# Designing a minibinder against a prevent-host-death protein

The target is a prevent-host-death protein from an Actinomycetota bacterium, or possibly one domain of it.

Target sequence: MTIAEHTLSFMLRNSGDVLEDVELGDVRIVRRDGSDLFMGTVRREQAVRDSLEMAARALSEVLAVPELEARAMAGIELALPWVGWLVPEDRLEFATSFVRTVRACHDTGNYEPLTRLLGRWKASAQIANDPELVASFNADRGVDEIVRLARPVA

Starting binder: NEEEREFMEEFRDEIREVVEQLKVVIEFERETYGGVDVEDVDDLSDRDLRLFIMIIFLGMLEQALEELEEMLA

Modelled complex:
Amino acid sequence: MTIAEHTLSFMLRNSGDVLEDVELGDVRIVRRDGSDLFMGTVRREQAVRDSLEMAARALSEVLAVPELEARAMAGIELALPWVGWLVPEDRLEFATSFVRTVRACHDTGNYEPLTRLLGRWKASAQIANDPELVASFNADRGVDEIVRLARPVA
Amino acid sequence: NEEEREFMEEFRDEIREVVEQLKVVIEFERETYGGVDVEDVDDLSDRDLRLFIMIIFLGMLEQALEELEEMLA
Repeated sequence: MTIAEHTLSFMLRNSGDVLEDVELGDVRIVRRDGSDLFMGTVRREQAVRDSLEMAARALSEVLAVPELEARAMAGIELALPWVGWLVPEDRLEFATSFVRTVRACHDTGNYEPLTRLLGRWKASAQIANDPELVASFNADRGVDEIVRLARPVA
Repeated sequence: NEEEREFMEEFRDEIREVVEQLKVVIEFERETYGGVDVEDVDDLSDRDLRLFIMIIFLGMLEQALEELEEMLA
């Protein structure tokens, strides 16, 4: 199931057909000299934004209840297997940072901070799961210090 | 007690409603824009990233909802 695509020139010559496609779902408009555009309805876009905001708020309430927090963390690991490589304190810090960052990104419309957050924590989890690196650090330092060194710098 | 149970039931109902709404939105987005590879976050468009985030939130909320149901059973 793919998004409908049209060139800008096709849209200009066939606007009725493109508008029919827009009623079924968002349409990508390919431009020769610029970024691709999306064309959709305001109602659909607002519904998606509202649902994401509702989910983020509900999740924040869930994370405030210890029993639910623990269970919700399992949901993260099902979606992001590398999260399981982090120690529990780091898993919680990641989850709360993730939710906070999603809210900030939604407010600004810029999701690059979330991409960077995910990349940093994924790299940290990979380091924590590296037996050779862990063994090297254990020769000089304690296990907690190795986990601390792997944690992203804020 | 009955006050705590009633509050928890209202919370469970709220979470259930959010989960169902999120499922509807995710299914529409997935059918329109295709799937999202959760291991490949650096190349995602803002719209693909939004779908990715909603999928993660759904997973988290579904697990929390399951725990709520067990607590109320």

All structures and binding effects here are computed predictions, and none is an experimental measurement.

## 1. F11M and F57L

Binder F11, in helix 1, lies against target E61, V62 and L68, while F57, in helix 2, sits among target L52, A55, A56, L59, F98 and V102. The double mutant shows essentially unchanged predicted binding, so the starting sequence remains the working design. M11 keeps only target E61, and L57 only A55. The contacts don't explain why losing so much packing costs so little.

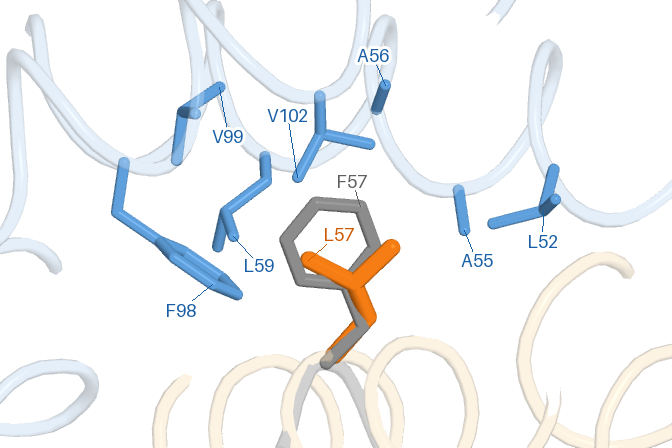
F57L near target L52, A55, L59 and F98, with the old side chain gray, the new one orange and target residues blue. Dashes in these pictures mark polar contacts in a single prediction; the text follows the consensus of the predictions, so the two can differ.

## 2. T32N, Y33F and M54Q

Binder T32 makes a backbone hydrogen bond with target I3, Y33 hydrogen-bonds to target D26, and M54 rests on target V48. Predicted binding is flat, and the mutations are set aside. F33 lacks the hydroxyl for D26 and Q54 only grazes V48, but N32 trades I3 for a bond to the D26 backbone, which may compensate.

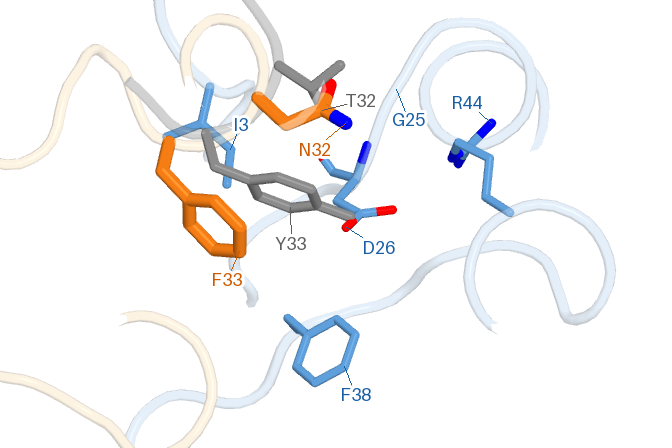
T32N and Y33F with target I3, G25, D26 and F38.

## 3. T32L, L49V and Q63Y

Besides T32's bond to target I3, this tests L49 on target L114, and Q63, which hydrogen-bonds to target R71 and touches G75. The resulting binder is predicted to be about as tight as the working design, which stays. L32 shifts to target M1 and V49 to Y111, while Y63 covers R71, A74 and G75. New packing may offset the lost hydrogen bonds.

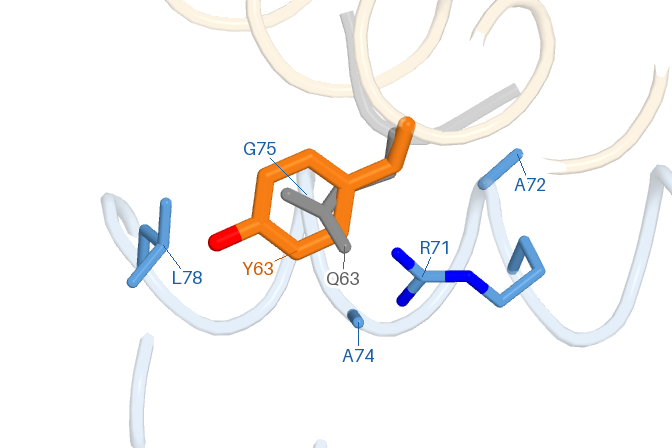
Q63Y beside target R71, A74 and G75.

## 4. R47K and E66D

Binder R47 forms salt bridges with target D26 and E45, and E66 forms one with target R71. The variant is predicted to bind equally well and is not kept. K47 preserves both bridges and touches target F38. The shorter D66 hardly reaches R71, suggesting that this bridge matters little.

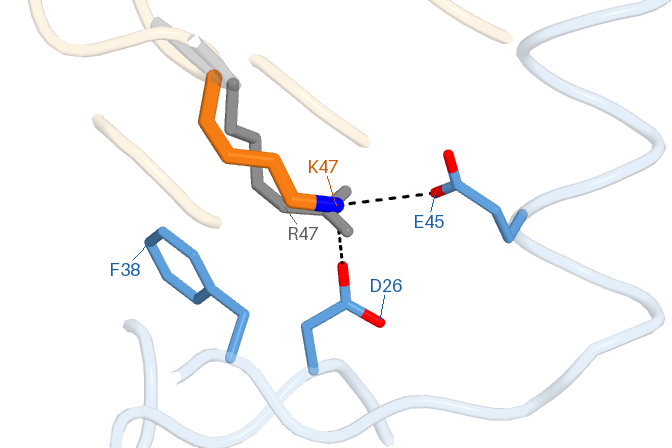
R47K with target D26, F38 and E45.

## 5. R47A, Q63N and L68M

R47 bridges target D26 and E45, Q63 bonds to target R71, and binder L68 meets the target's own L68. Modelled association is on par with the working design, which stands. N63 bonds to the R71 backbone, and M68 keeps its contact. A47 gives up both salt bridges, so they may be worth less than they look.

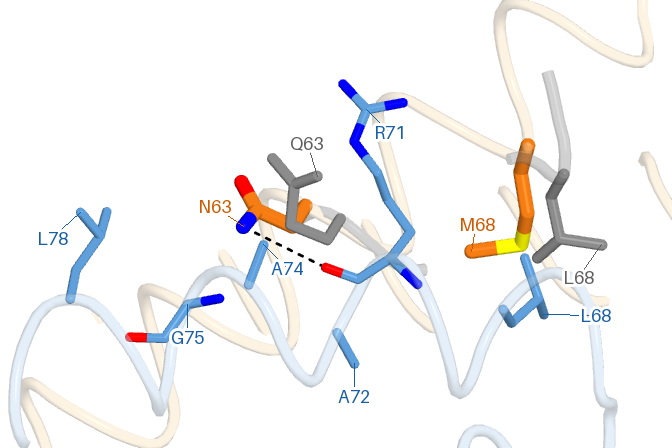
Q63N and L68M near target L68, R71 and G75.

## 6. D42S and D46M

Binder D42, in the connecting loop, just brushes target T115, and D46 has no stable partner. Once both are mutated, the predicted interaction is preserved, and neither is adopted. S42 makes no lasting contact, and M46 reaches target Y111, perhaps too peripherally to help.

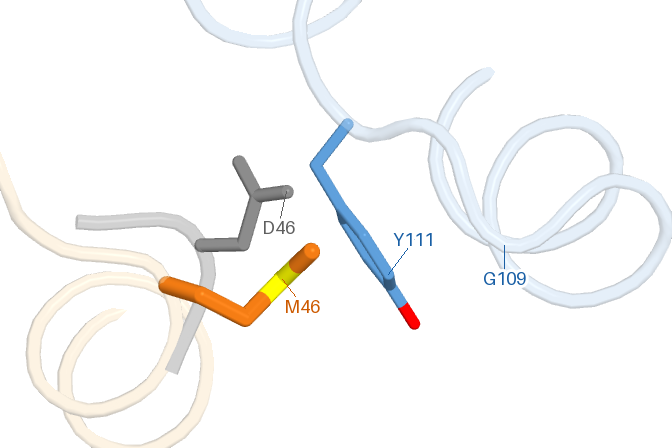
D46M near target G109 and Y111.

## 7. E29K and L49W

Binder E29 grazes target V48, and L49 rests on target L114. The variant shows about the same predicted binding and is left behind. K29 bridges target D26 and E45 but approaches the positive R44, while W49 spreads over Y111, L114, T115 and L118. Binder V41 loses target L118, so the tryptophan may partly be replacing existing packing.

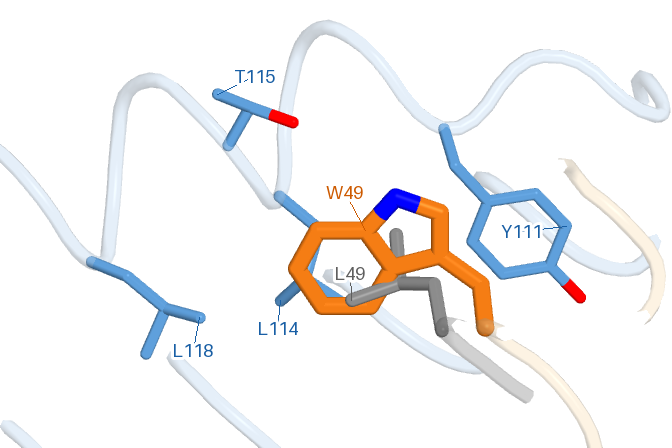
L49W against target Y111, L114, T115 and L118.

## 8. L61I and L68H

Binder L61 lies on target A55, A58 and L59, and binder L68 on target L68. Predicted binding is down, so both are dropped. H68 keeps its partner, but I61 loses A58, and helix 1 loses contacts with target V48 and S51. The β-branched isoleucine may disturb how the helices sit, though the more polar histidine could also be responsible.

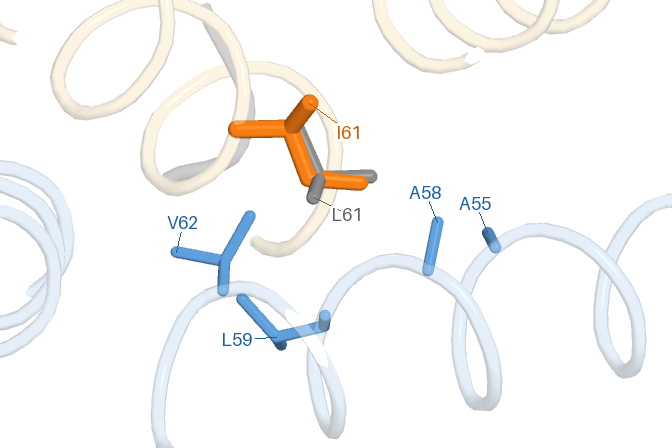
L61I with target A55, A58, L59 and V62.

## 9. F28A and D48E

Binder F28 leans on target R44, and D48 has no regular contact. The resulting binder is predicted to be tighter and becomes the working design. Neither A28 nor E48 touches the target consistently, although binder Q21 gains target M54. The contacts offer no clear explanation. Both new residues favor helix more than the old ones, so the benefit may be indirect.

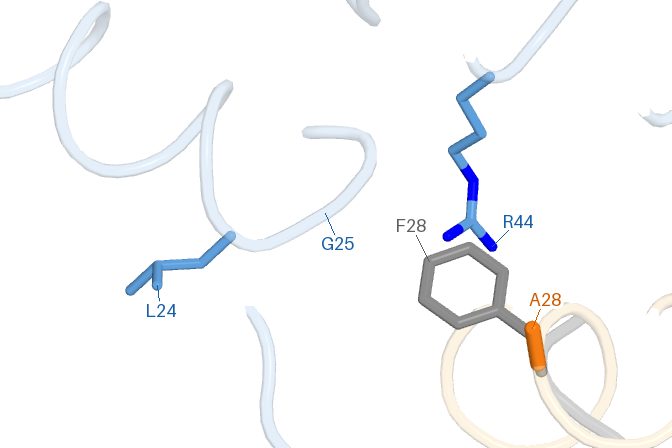
F28A near target L24, G25 and R44.

## 10. E39A, I53V and E67R

Binder E39 has a backbone hydrogen bond to target K122, I53 packs against target V102, Y111 and L114, and E67 bridges target R71. This variant is predicted to be equally effective and is not retained. A39 loses the bond, while V53 touches target F98 and V102. R67 pairs with the target's E67 but sits near R71, plausibly trading attraction against repulsion.

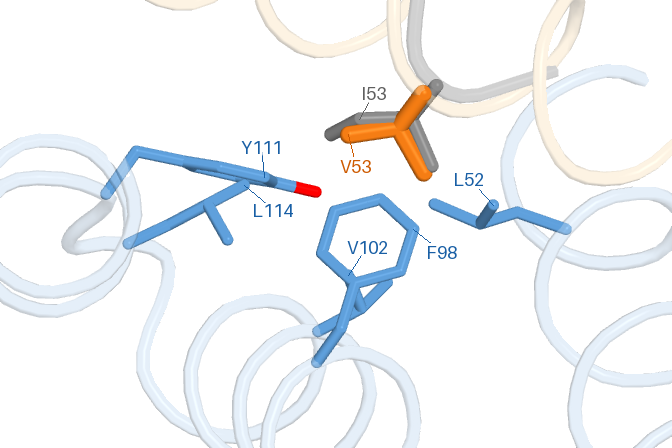
I53V among target F98, V102, Y111 and L114.

## 11. E14S and F57I

Binder E14 sits near the like-charged target E61, and F57 occupies the hydrophobic patch around target L59 and F98. Predicted association matches the working design, so nothing changes. S14 removes the repulsion, and I57 retains only target A55 and L59. The effects could cancel, but the earlier leucine also suggests that position 57 tolerates a smaller hydrophobe.

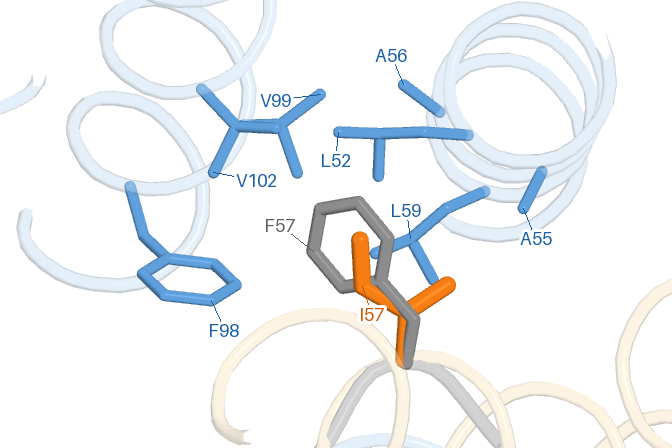
F57I with target A55, L59, F98 and V102.

## 12. R47F and M60W

Binder R47 holds its salt bridges and touches target F38, while M60 lies among target L59, A72 and I76. With both mutations, the modelled interaction stays level, and the working design stands. F47 keeps only F38. W60 extends to target L63, A95, F98 and V99 and bonds to the A72 backbone, so there seems to be room here, without net benefit in this pairing.

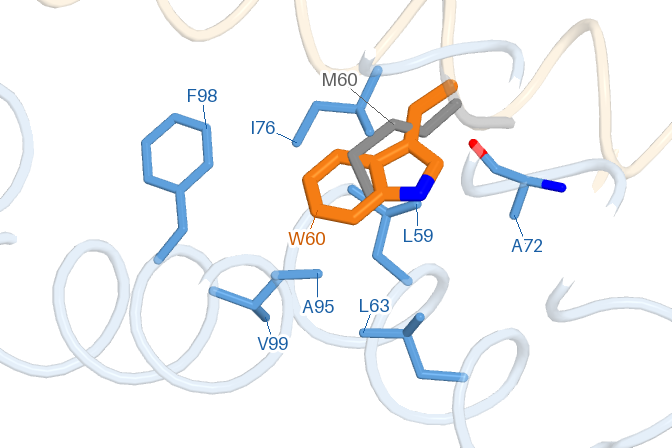
M60W among target L59, L63, A72, I76 and F98.

## 13. F57V, M60Y and E67Y

Binder F57 and M60 share the hydrophobic surface around target L59, and E67 pairs with target R71. The variant shows reduced predicted binding and is discarded. V57 reaches only target A55 and L59, Y60 adds M73 and A95, and Y67 forfeits the salt bridge. Since I57 had the same partners without a penalty, a poorly satisfied Y60 hydroxyl is another suspect, but no mutation is isolated.

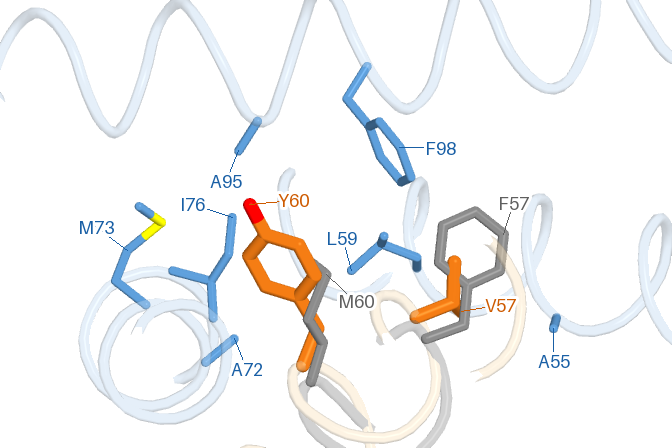
F57V and M60Y with target A55, L59, M73, I76 and A95.

## 14. I15Y, I56F and M71K

Binder I15 skims target A58 and V62, I56 packs against target I76, A79, L80 and F98, and M71 skims target E67 and L68. Predicted binding falls, and the working design is kept. Y15 bonds to target E61, K71 bridges target E67, and F56 keeps the same neighbors. However, binder F11 loses its packing, perhaps displaced by Y15, and F56 may crowd its site.

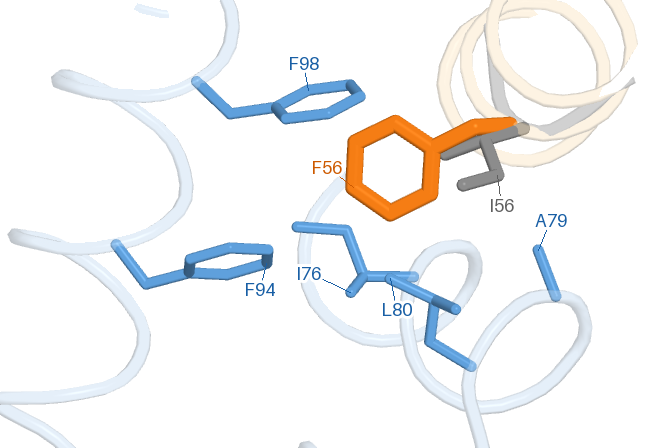
I56F with target I76, A79, L80 and F98.

## 15. E39N, I56V and Q63F

Binder E39 bonds through the backbone to target K122, I56 sits by target I76 and L80, and Q63 hydrogen-bonds to target R71. The result is a tighter predicted binder, and all three mutations join the working design. N39 and V56 keep their predecessors' contacts, while F63 lies across target R71, A74, G75 and L78. Covering that shallow surface may help, but Y63 brought no gain in design 3, so the credit belongs to the set.

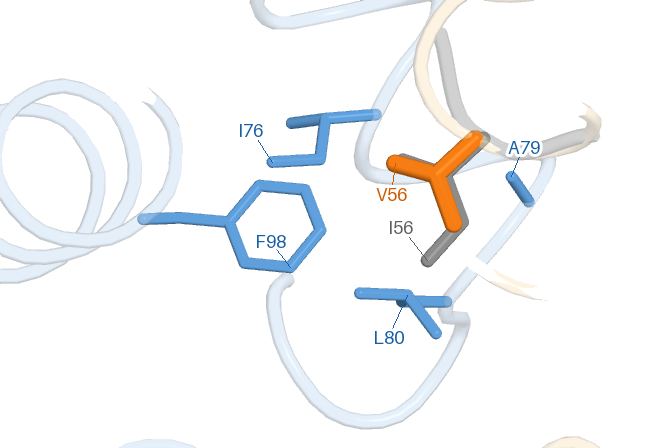
I56V with target I76, A79, L80 and F98.

## 16. G34I, L49I and G59K

Binder G34 makes a backbone hydrogen bond with target M1, L49 touches target Y111 and L114, and G59 is just within reach of target G75. The variant is expected to bind equally well and is passed over. I34 loses the bond, while I49 adds target T115 and K59 lies along G75, L78 and A79, possibly balancing the loss.

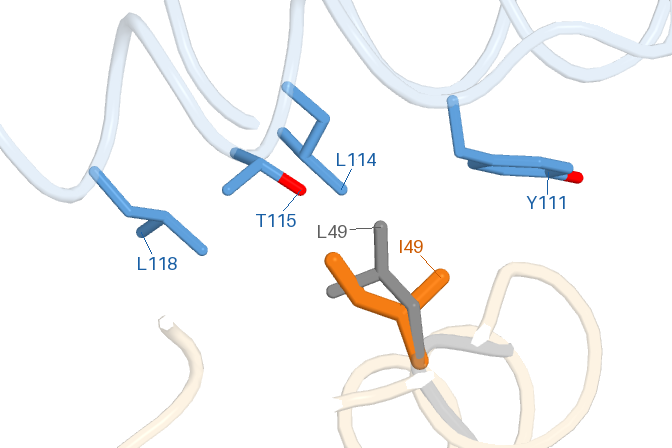
L49I with target Y111, L114, T115 and L118.

## 17. T32N, L49I and M54Q

Binder T32 bonds to target I3, L49 meets target Y111 and L114, and M54 covers target V48 and L52. Association is predicted to be less favorable, so the working design stays. N32 switches to target D26, I49 keeps only Y111, and Q54 nearly disengages, while binder Q21 and L22 lose target S51. Each mutation appeared earlier in a neutral design, so the cost probably depends on the combination or the changed background.

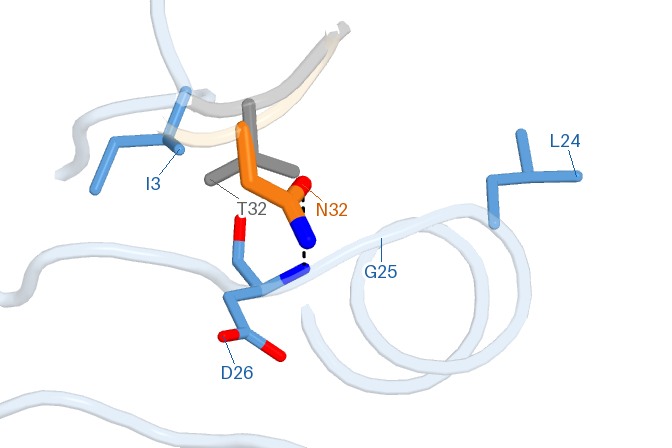
T32N near target I3, G25 and D26.

## 18. I53L, G59T and L61F

Binder I53 nestles among target L52, F98, V102, Y111 and L114, G59 grazes target G75, and L61 lies on target A55, A58 and L59. These mutations weaken the predicted interaction and are dropped. T59 gains target L78 and F61 gains V62, but L53 retains only L114. Position 53 may prefer a β-branched shape, given that valine was tolerated, or position 61 may need leucine.

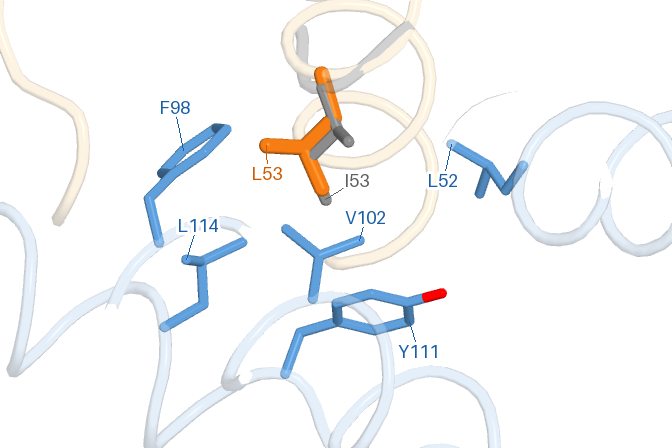
I53L among target L52, F98, V102, Y111 and L114.

## 19. Q21R, G34A and L68V

Binder Q21 hydrogen-bonds to target S51 and touches M54, G34 bonds to target M1, and L68 brushes target L68. The variant shows unchanged predicted binding and is not adopted. R21 packs against S51 and M54, and V68 against L68. Both hydrogen bonds go, suggesting that neither is essential.

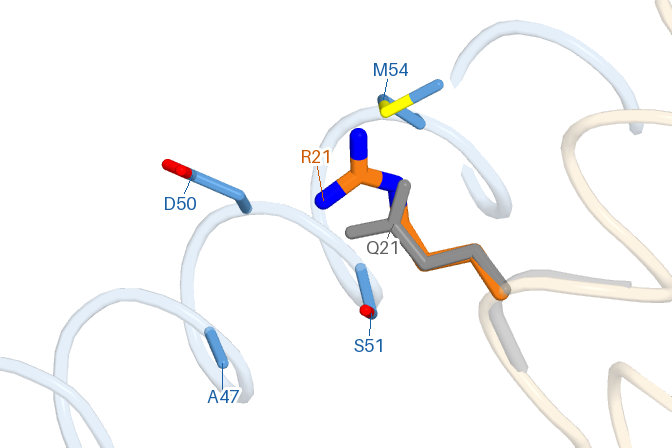
Q21R near target D50, S51 and M54.

## The final design and what the target wants

The best design is number 15, which carries F28A, E39N, D48E, I56V and Q63F. It is predicted to bind better than the start, with a confidently modelled interface.

Final binder: NEEEREFMEEFRDEIREVVEQLKVVIEAERETYGGVDVNDVDDLSDRELRLFIMIVFLGMLEFALEELEEMLA

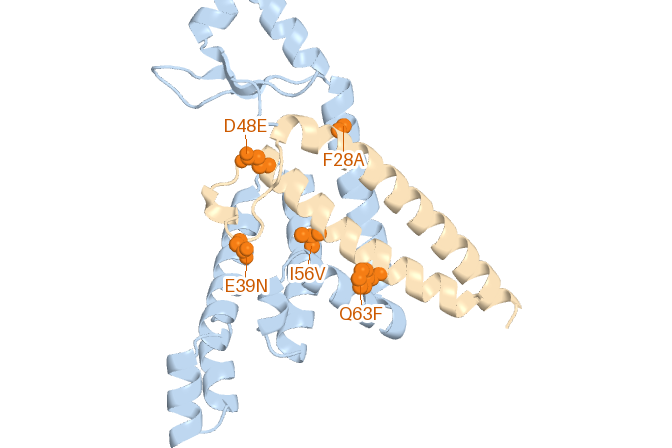
The final complex, with the target pale blue, the binder pale orange and side chains that differ from the start as orange spheres.

The predictions favor a hydrophobic face on binder helix 2. I53, V56, F57, M60 and L61 cover the surface formed by target L52, A55, L59, I76, F98 and V102, and F63 extends it toward L78. The preferred combination has a β-branched residue at 53, a compact one at 56, leucine at 61 and phenylalanine at 63. Positions 49, 57 and 60 tolerate hydrophobes of varied size. On helix 1, binder F11, V18, L22 and V25 supply further packing, and alanine suffices at 28.

Polar contacts look more negotiable. Binder R47 and R50 complement target E45, and E66 and E67 complement target R71, but removing or adding salt bridges at the rim never comes with a predicted gain.

The combinations to avoid are those that replace L61, put large rings at 15 and 56, or join valine at 57 with tyrosines at 60 and 67. T32N with L49I and M54Q is also disfavored. Because mutations always come in groups, these preferences are inferences, and additional contacts alone are a poor guide to predicted binding.